# Reading the interface between a minibinder and a MerR regulator

Our starting design is a 92-residue helical minibinder that lays its third helix against a MerR family transcriptional regulator.

Target sequence: MKATMTQQSPPRSTRGVYGISVTSELTGIGPQTLRLYERRGLINPSRTGGGTRRYSEEDLYRLSRVSELVEVGVNLTGIRQILELEAANNELRAENGRLRQQLAELETREG

Starting binder: SLPKKYKKLEKEYSKLEDKAEKAKTVEEAEKAYEKMKKLKKKLKKLLKEIEEYEKKTGVDLTLLRIKVDIKYRMVKYVMREIKEAIEELEAQ

The two are predicted to dock like this:
Amino acid sequence: MKATMTQQSPPRSTRGVYGISVTSELTGIGPQTLRLYERRGLINPSRTGGGTRRYSEEDLYRLSRVSELVEVGVNLTGIRQILELEAANNELRAENGRLRQQLAELETREG
Amino acid sequence: SLPKKYKKLEKEYSKLEDKAEKAKTVEEAEKAYEKMKKLKKKLKKLLKEIEEYEKKTGVDLTLLRIKVDIKYRMVKYVMREIKEAIEELEAQ
Repeated sequence: MKATMTQQSPPRSTRGVYGISVTSELTGIGPQTLRLYERRGLINPSRTGGGTRRYSEEDLYRLSRVSELVEVGVNLTGIRQILELEAANNELRAENGRLRQQLAELETREG
Repeated sequence: SLPKKYKKLEKEYSKLEDKAEKAKTVEEAEKAYEKMKKLKKKLKKLLKEIEEYEKKTGVDLTLLRIKVDIKYRMVKYVMREIKEAIEELEAQ
């Protein structure tokens, strides 16, 4: 409701909507821990013109994953590498899907 | 499929959020609230389906599960915002 002024052409999932307090509520991560994660490069929230942090839906997904990894005992350096690997895996799976669709289309036209 | 079920619920959320923002009366806000409550239940059910599928098949659906869980929490947040809006309308 208070975010009506921020409804812009960028995809909602990447647009910074949530302040630090709401983000803390949605993720269960305390505000000073959110700042630690940002300083450690685990998230990169956008800033308003006044310098206030704004978190996107994608930031919330990333923070939730960070929390899960902390709970199983991975240190923050390891978490950053795991997140990078997960992103790369997702990209490879997407490219594999595109290539498989291209092959299926070629086989249909040749058959 | 589970991703397709989520995509449908995501679209439902977007429509309900827009209706809640445009609500001008207590009745309109209450209707949006009740529909959000039903959506919350659908999202919780979808979370259970994802967990059961992961257990049964061993397929890793971590990213989908996180998206569904965050949307569930966003629905709870929006429901609270709607209740606050209703209280403000009733105070006028």

The binder's Ile66, Ile70 and Met74 cover a target patch around Tyr18, Leu60 and Tyr61, while its Arg65, Lys71 and Arg80 pair with the target's Glu68, Glu57 and Glu25. All structures here are computer models, and every effect on binding is predicted from them rather than measured. Each step alters the best binder so far, called the reference.

## Step 1: Positions 6 and 63

Binder Tyr6 only grazes target Tyr61, and binder Leu63 hardly reaches target Asn90. What happens with Tyr6Trp and Leu63Trp?

The pair is predicted to stabilize the complex greatly, and both substitutions enter the reference. Trp6 remains marginal, but Trp63 lies against the target's Tyr61, Arg62, Arg65, Leu83 and Glu86, hydrogen-bonding to that glutamate. Binder Ile70 also gains target Ser64. The broad indole at 63 is the likelier contributor, though it is not tested alone.

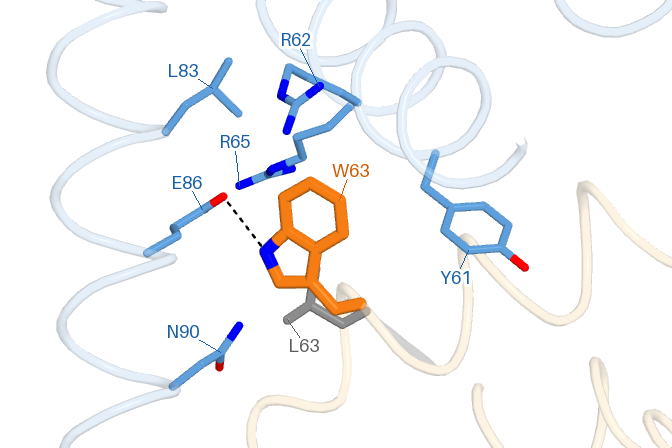
Leu63Trp, with the old side chain gray, the new one orange, and target residues including Tyr61, Leu83 and Glu86 blue. The close-ups each come from a single predicted structure, whose polar contacts are dashed; the text counts only contacts that most of the models share.

## Step 2: Positions 63 and 73

Binder Arg73 rests on target Leu26 and hydrogen-bonds to its backbone. What if Arg73Lys accompanies Trp63Leu, which removes the ring beside target Glu86?

A large destabilization is predicted. Leu63 holds only target Arg65, and Lys73 scarcely meets Leu26, although binder Asp18 gains a salt bridge to target Arg12. Lost packing and hydrogen bonds probably outweigh that gain.

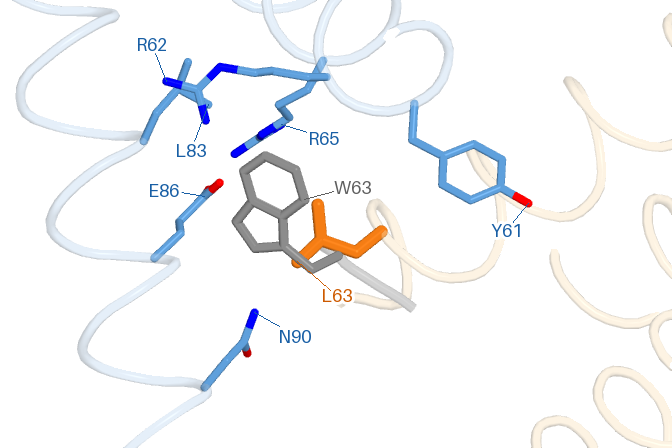
Trp63Leu beside target Tyr61, Arg65 and Glu86.

## Step 3: Positions 62 and 63

Binder Thr62 and Trp63 both lean on target Arg65. Does that basic neighborhood suit Thr62Ser with Trp63Asp?

These changes are predicted to destabilize the complex severely, and no reliable pose emerges. Aspartate offers a complementary charge but presumably cannot replace the indole's surface; serine also gives up a methyl group.

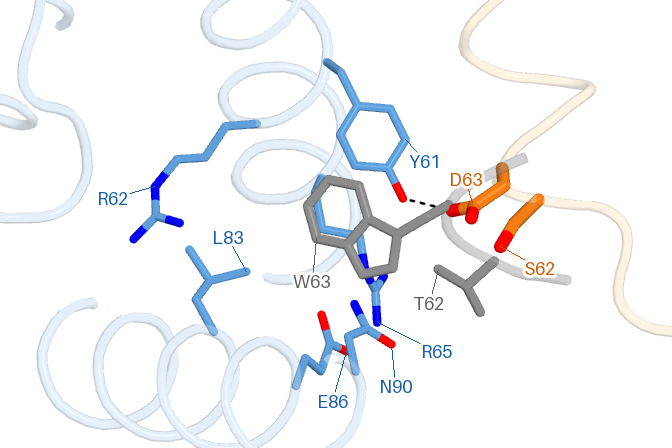
Trp63Asp and Thr62Ser near target Arg62, Arg65 and Glu86.

## Step 4: Positions 66 and 70

Binder Ile66 touches target Tyr61 and Arg65, while binder Ile70 meets target Leu60, Tyr61 and Ser64. How do Ile66Trp and Ile70Leu fare?

The modelled complex is far less stable, and its arrangement is uncertain. Both side chains remain hydrophobic, so added bulk or altered branching may be responsible.

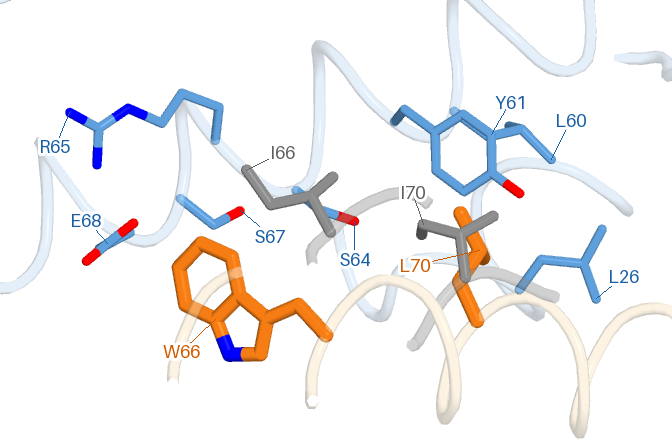
Ile66Trp and Ile70Leu with target Leu60, Tyr61, Ser64 and Arg65.

## Step 5: Positions 20 and 74

Binder Ala20 has no consistent partner, whereas Met74 covers the target's Tyr18, Leu26 and Glu57. What would you expect from Ala20Trp and Met74Asn?

The prediction is strong destabilization, with no dependable placement. A short, polar asparagine plausibly suits this largely nonpolar patch poorly, though tryptophan could also disturb the binder's fold.

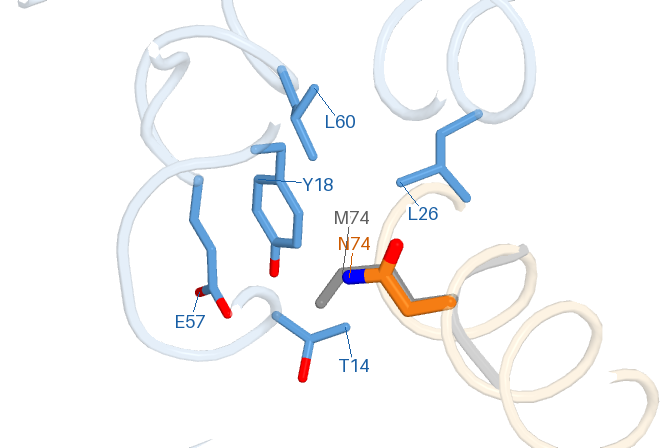
Met74Asn, laid onto the reference pose, near target Tyr18, Leu26 and Glu57.

## Step 6: Positions 17 and 65

Binder Glu17, initially paired with target Arg12, has no lasting contact in the reference. Binder Arg65 bridges to target Glu68 but also sits near the target's own Arg65. How do Glu17Asp and Arg65Glu shift the balance?

They are predicted to destabilize the complex greatly, leaving the pose unresolved. Facing Glu68 with another acid may cost more than relieving the arginine repulsion saves.

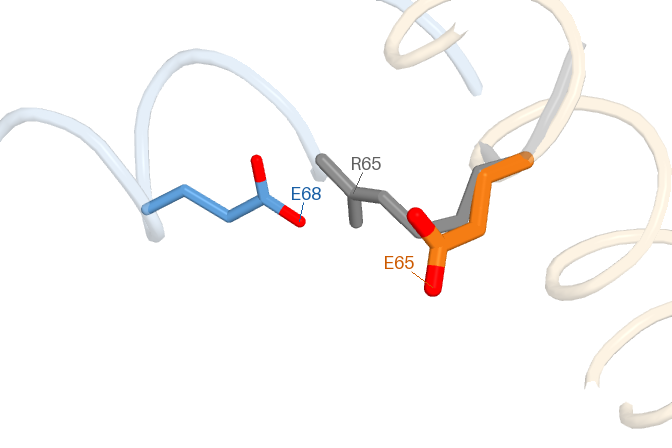
Arg65Glu, overlaid on the reference pose, beside target Glu68.

## Step 7: Positions 60 and 70

Asp60, in a binder loop, brushes target Arg93, and binder Ile70 sits on target Leu60, Tyr61 and Ser64. What do the rings of Asp60Trp and Ile70Tyr bring?

They bring a large predicted loss of stability and no trustworthy pose. Tyrosine may crowd the center of the interface, but the loop change could contribute too.

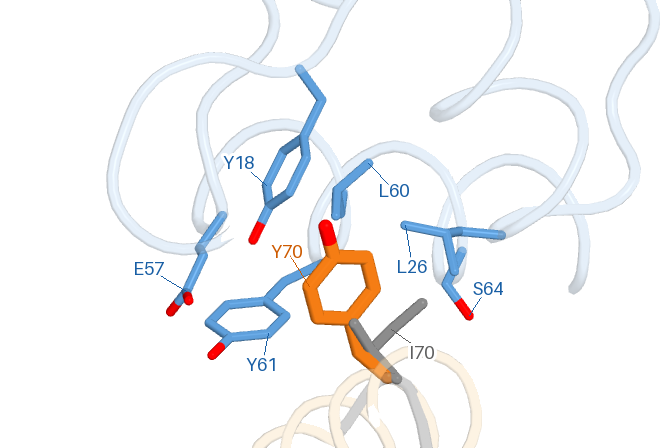
Ile70Tyr, placed on the reference pose, among target Leu60, Tyr61 and Ser64.

## Step 8: Positions 70 and 78

Suppose Ile70Met offers that same target patch a flexible chain, while Val78Ile alters a position without regular target contact. What follows?

This pair is predicted to destabilize the complex sharply, and the binder cannot be placed reliably. Leucine, tyrosine and methionine together suggest that position 70 prefers isoleucine's particular shape, although each comes with a second substitution.

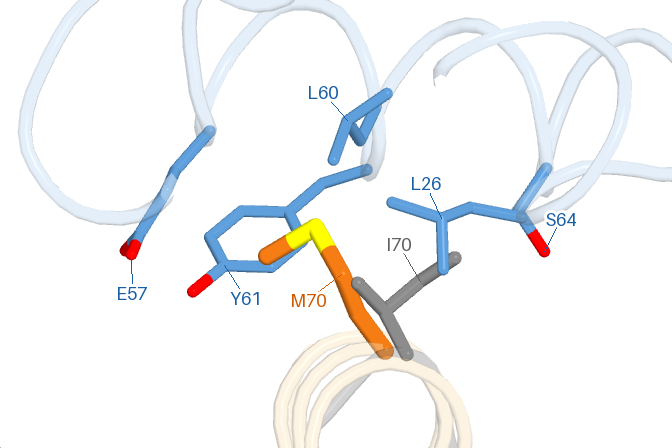
Ile70Met, superimposed on the reference pose, facing target Leu60, Tyr61 and Ser64.

## Step 9: Positions 21 and 71

Binder Glu21 lacks a steady partner, while Lys71 forms a salt bridge with target Glu57. What comes of removing both charges through Glu21Leu and Lys71Asn?

Predicted stability falls steeply, and no clear pose remains. Losing the bridge is a reasonable explanation, since asparagine has neither lysine's charge nor its reach.

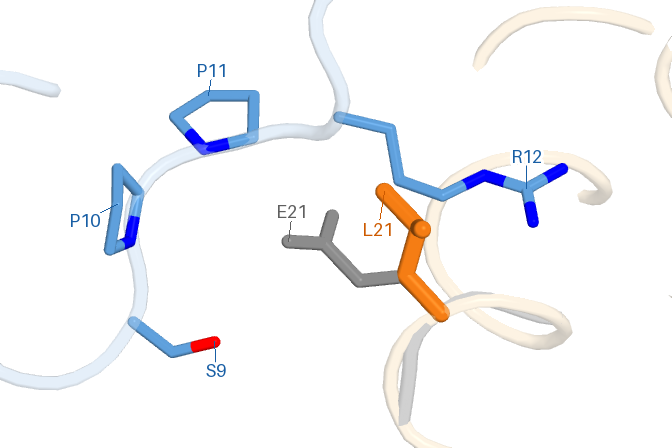
Glu21Leu, laid onto the reference pose, near target Pro10, Pro11 and Arg12.

## Step 10: Positions 73 and 80

Binder Arg73 engages the backbone of target Leu26, and binder Arg80 pairs with target Glu25. Where do Arg73Ile and Arg80His leave us?

The complex is predicted to be heavily destabilized, with its geometry in doubt. Isoleucine's side chain cannot donate a hydrogen bond and histidine is mostly neutral, so both polar links may be lost.

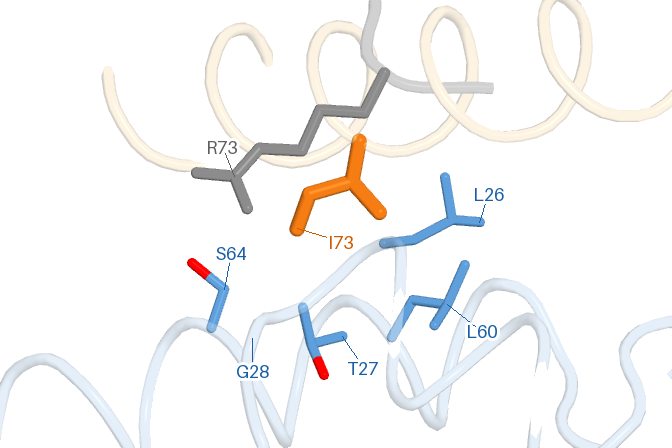
Arg73Ile beside target Leu26, Thr27 and Gly28.

## Step 11: Positions 21 and 81

Neither Glu21 nor Glu81 of the binder touches the target consistently. What is the effect of Glu21Tyr with Glu81Met?

Predicted stability is essentially unchanged, so the reference stays. The pose shifts, with Tyr21 skimming target Thr6 and Pro11, and Met81 skimming target Met5. Such glancing contacts probably add little.

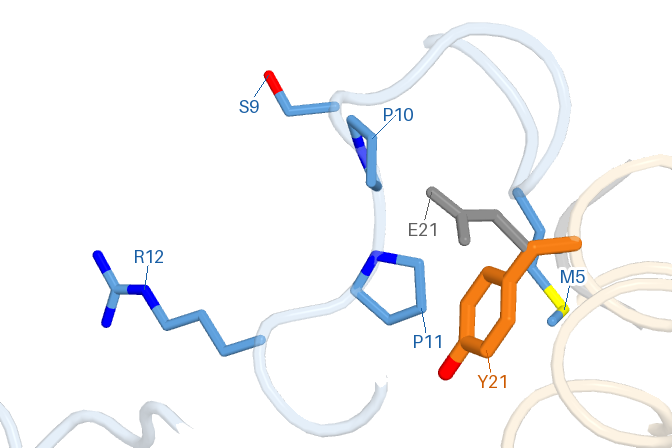
Glu21Tyr near target Met5, Pro11 and Arg12.

## Step 12: Positions 17 and 73

Glu17Gln neutralizes an unengaged binder residue, and Arg73Leu puts a hydrophobic side chain where arginine meets target Leu26. How does the complex respond?

It is predicted to be strongly destabilized, without a convincing pose. Lysine, isoleucine and leucine all lack the guanidinium group that bonds to the target backbone, which may be their shared problem, though none is tested alone.

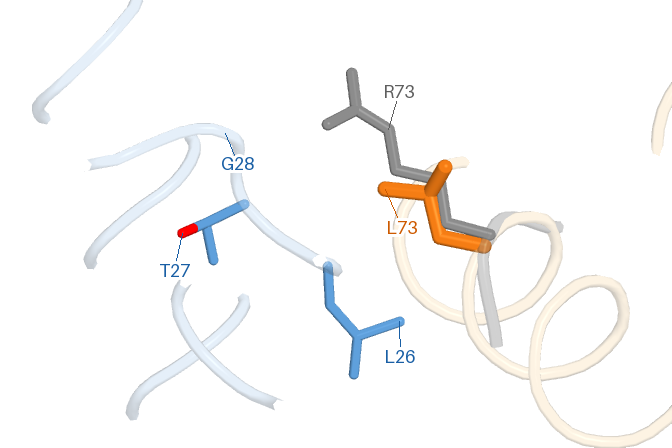
Arg73Leu, overlaid on the reference pose, by target Leu26, Thr27 and Gly28.

## Step 13: Positions 62 and 65

Binder Thr62 contacts target Arg65, and binder Arg65 pairs with target Glu68. What about Thr62Ser together with the neutral Arg65Gln?

Major destabilization is predicted, and the pose is unsettled. Neither glutamine nor the earlier glutamate can form a salt bridge with Glu68, which suggests that link matters, but serine may share the blame.

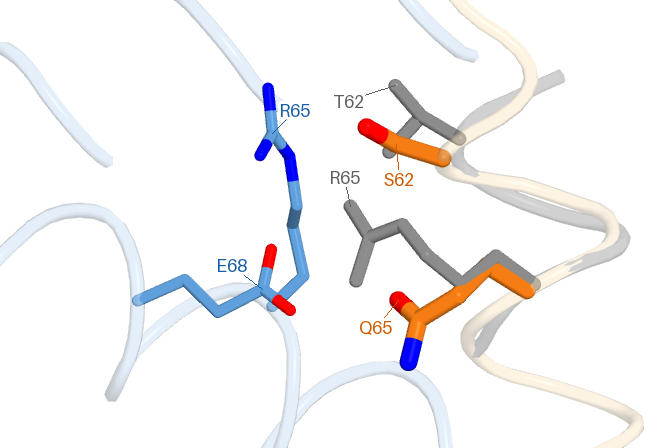
Thr62Ser and Arg65Gln, placed on the reference pose, with target Arg65 and Glu68.

## Step 14: Positions 63 and 78

Binder Trp63 spans the target surface between Tyr61 and Glu86, while binder Val78 has no regular partner. What do Trp63Met and Val78Glu do?

They are predicted to destabilize the complex, though less drastically than the earlier pairs that replace Trp63. The binder shifts, Met63 retains only target Arg65, and Glu78 finds no lasting contact. Again, the missing indole seems the likeliest cause.

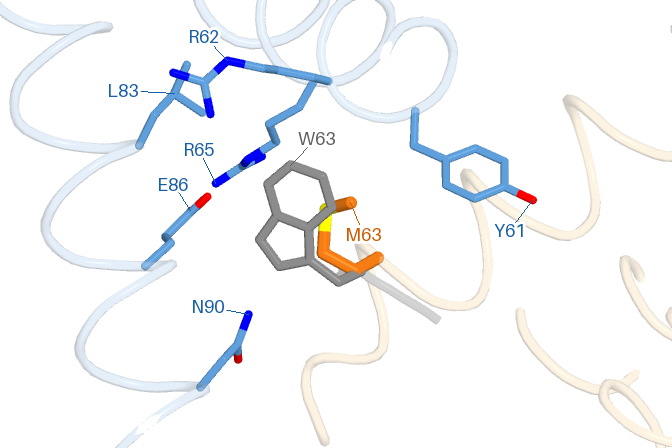
Trp63Met among target Tyr61, Arg65, Leu83 and Glu86.

## Step 15: Positions 17 and 74

Binder Glu17 is still unengaged, and Met74 lies on the target's Tyr18, Leu26 and Glu57. What would you expect from Glu17Tyr and Met74Ile?

Together they are predicted to stabilize the complex, and this variant becomes the reference. Tyr17 rests against target Arg12, while Ile74 keeps target Tyr18 and Glu57 and trades Leu26 for Leu60. Aromatic rings pack well on arginine, and isoleucine, unlike asparagine, keeps position 74 nonpolar while being less flexible than methionine. Either or both may help.

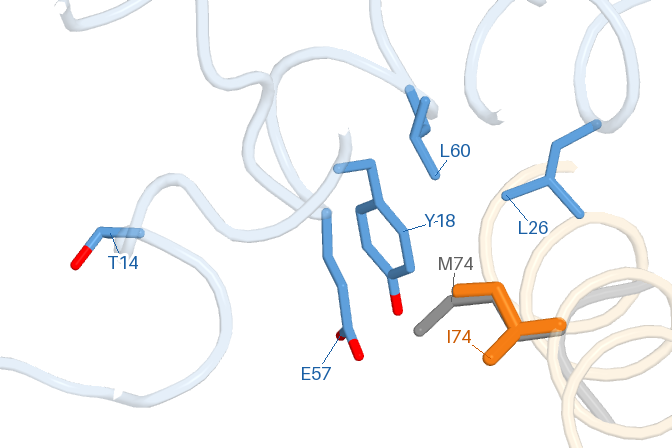
Met74Ile with target Tyr18, Leu26, Glu57 and Leu60.

## Step 16: Positions 13 and 60

Binder Tyr13 lightly touches target Arg12 and Glu57, and binder Asp60 now has no persistent contact. How do Tyr13Ser and Asp60Glu fare?

Computed stability stays about level, and neither is kept. Ser13 and Glu60 make no steady contacts. As the pose moves, binder Ile66 gains target Glu68, binder Tyr17 leaves target Arg12, and the two chains' Arg65 residues separate, changes that may offset one another.

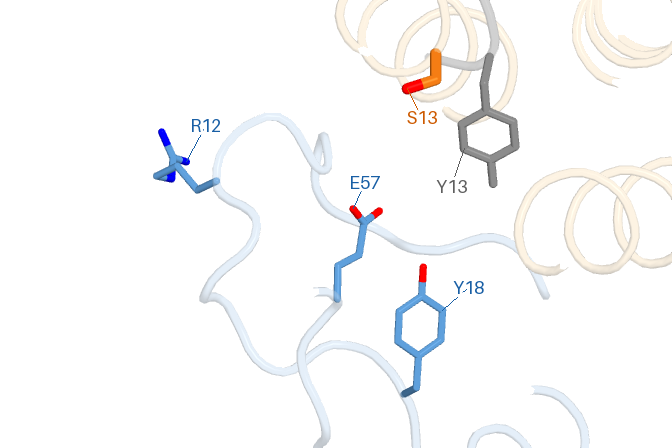
Tyr13Ser near target Arg12, Tyr18 and Glu57.

## What the predictions favor

The best design, from step 15, carries Tyr6Trp, Glu17Tyr, Leu63Trp and Met74Ile, and is predicted to form a far more stable complex than the starting binder.

Final binder: SLPKKWKKLEKEYSKLYDKAEKAKTVEEAEKAYEKMKKLKKKLKKLLKEIEEYEKKTGVDLTWLRIKVDIKYRIVKYVMREIKEAIEELEAQ

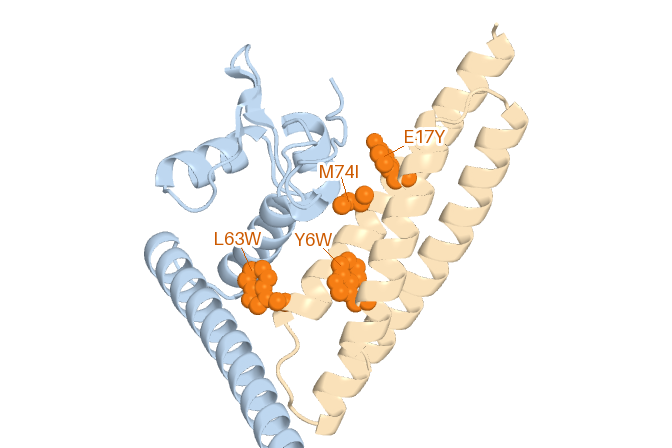
The final complex, with the target pale blue, the binder pale orange and the substituted side chains as orange spheres.

So what does this target want? Because substitutions come in pairs, each preference is an inference. The predictions favor a third helix with tryptophan at 63, hydrogen-bonded to target Glu86, and compact isoleucines at 66, 70 and 74 over target Tyr61, Leu60 and Tyr18. Around that core, they favor the binder's positive Arg65, Lys71 and Arg80 opposite target Glu68, Glu57 and Glu25, and binder Arg73 at the backbone of target Leu26. A tyrosine at binder position 17 may add packing against target Arg12.

They disfavor replacing the indole at 63, reshaping 66 and 70, making 74 polar, or removing those basic side chains, and they show little reward for glancing contacts at the rim.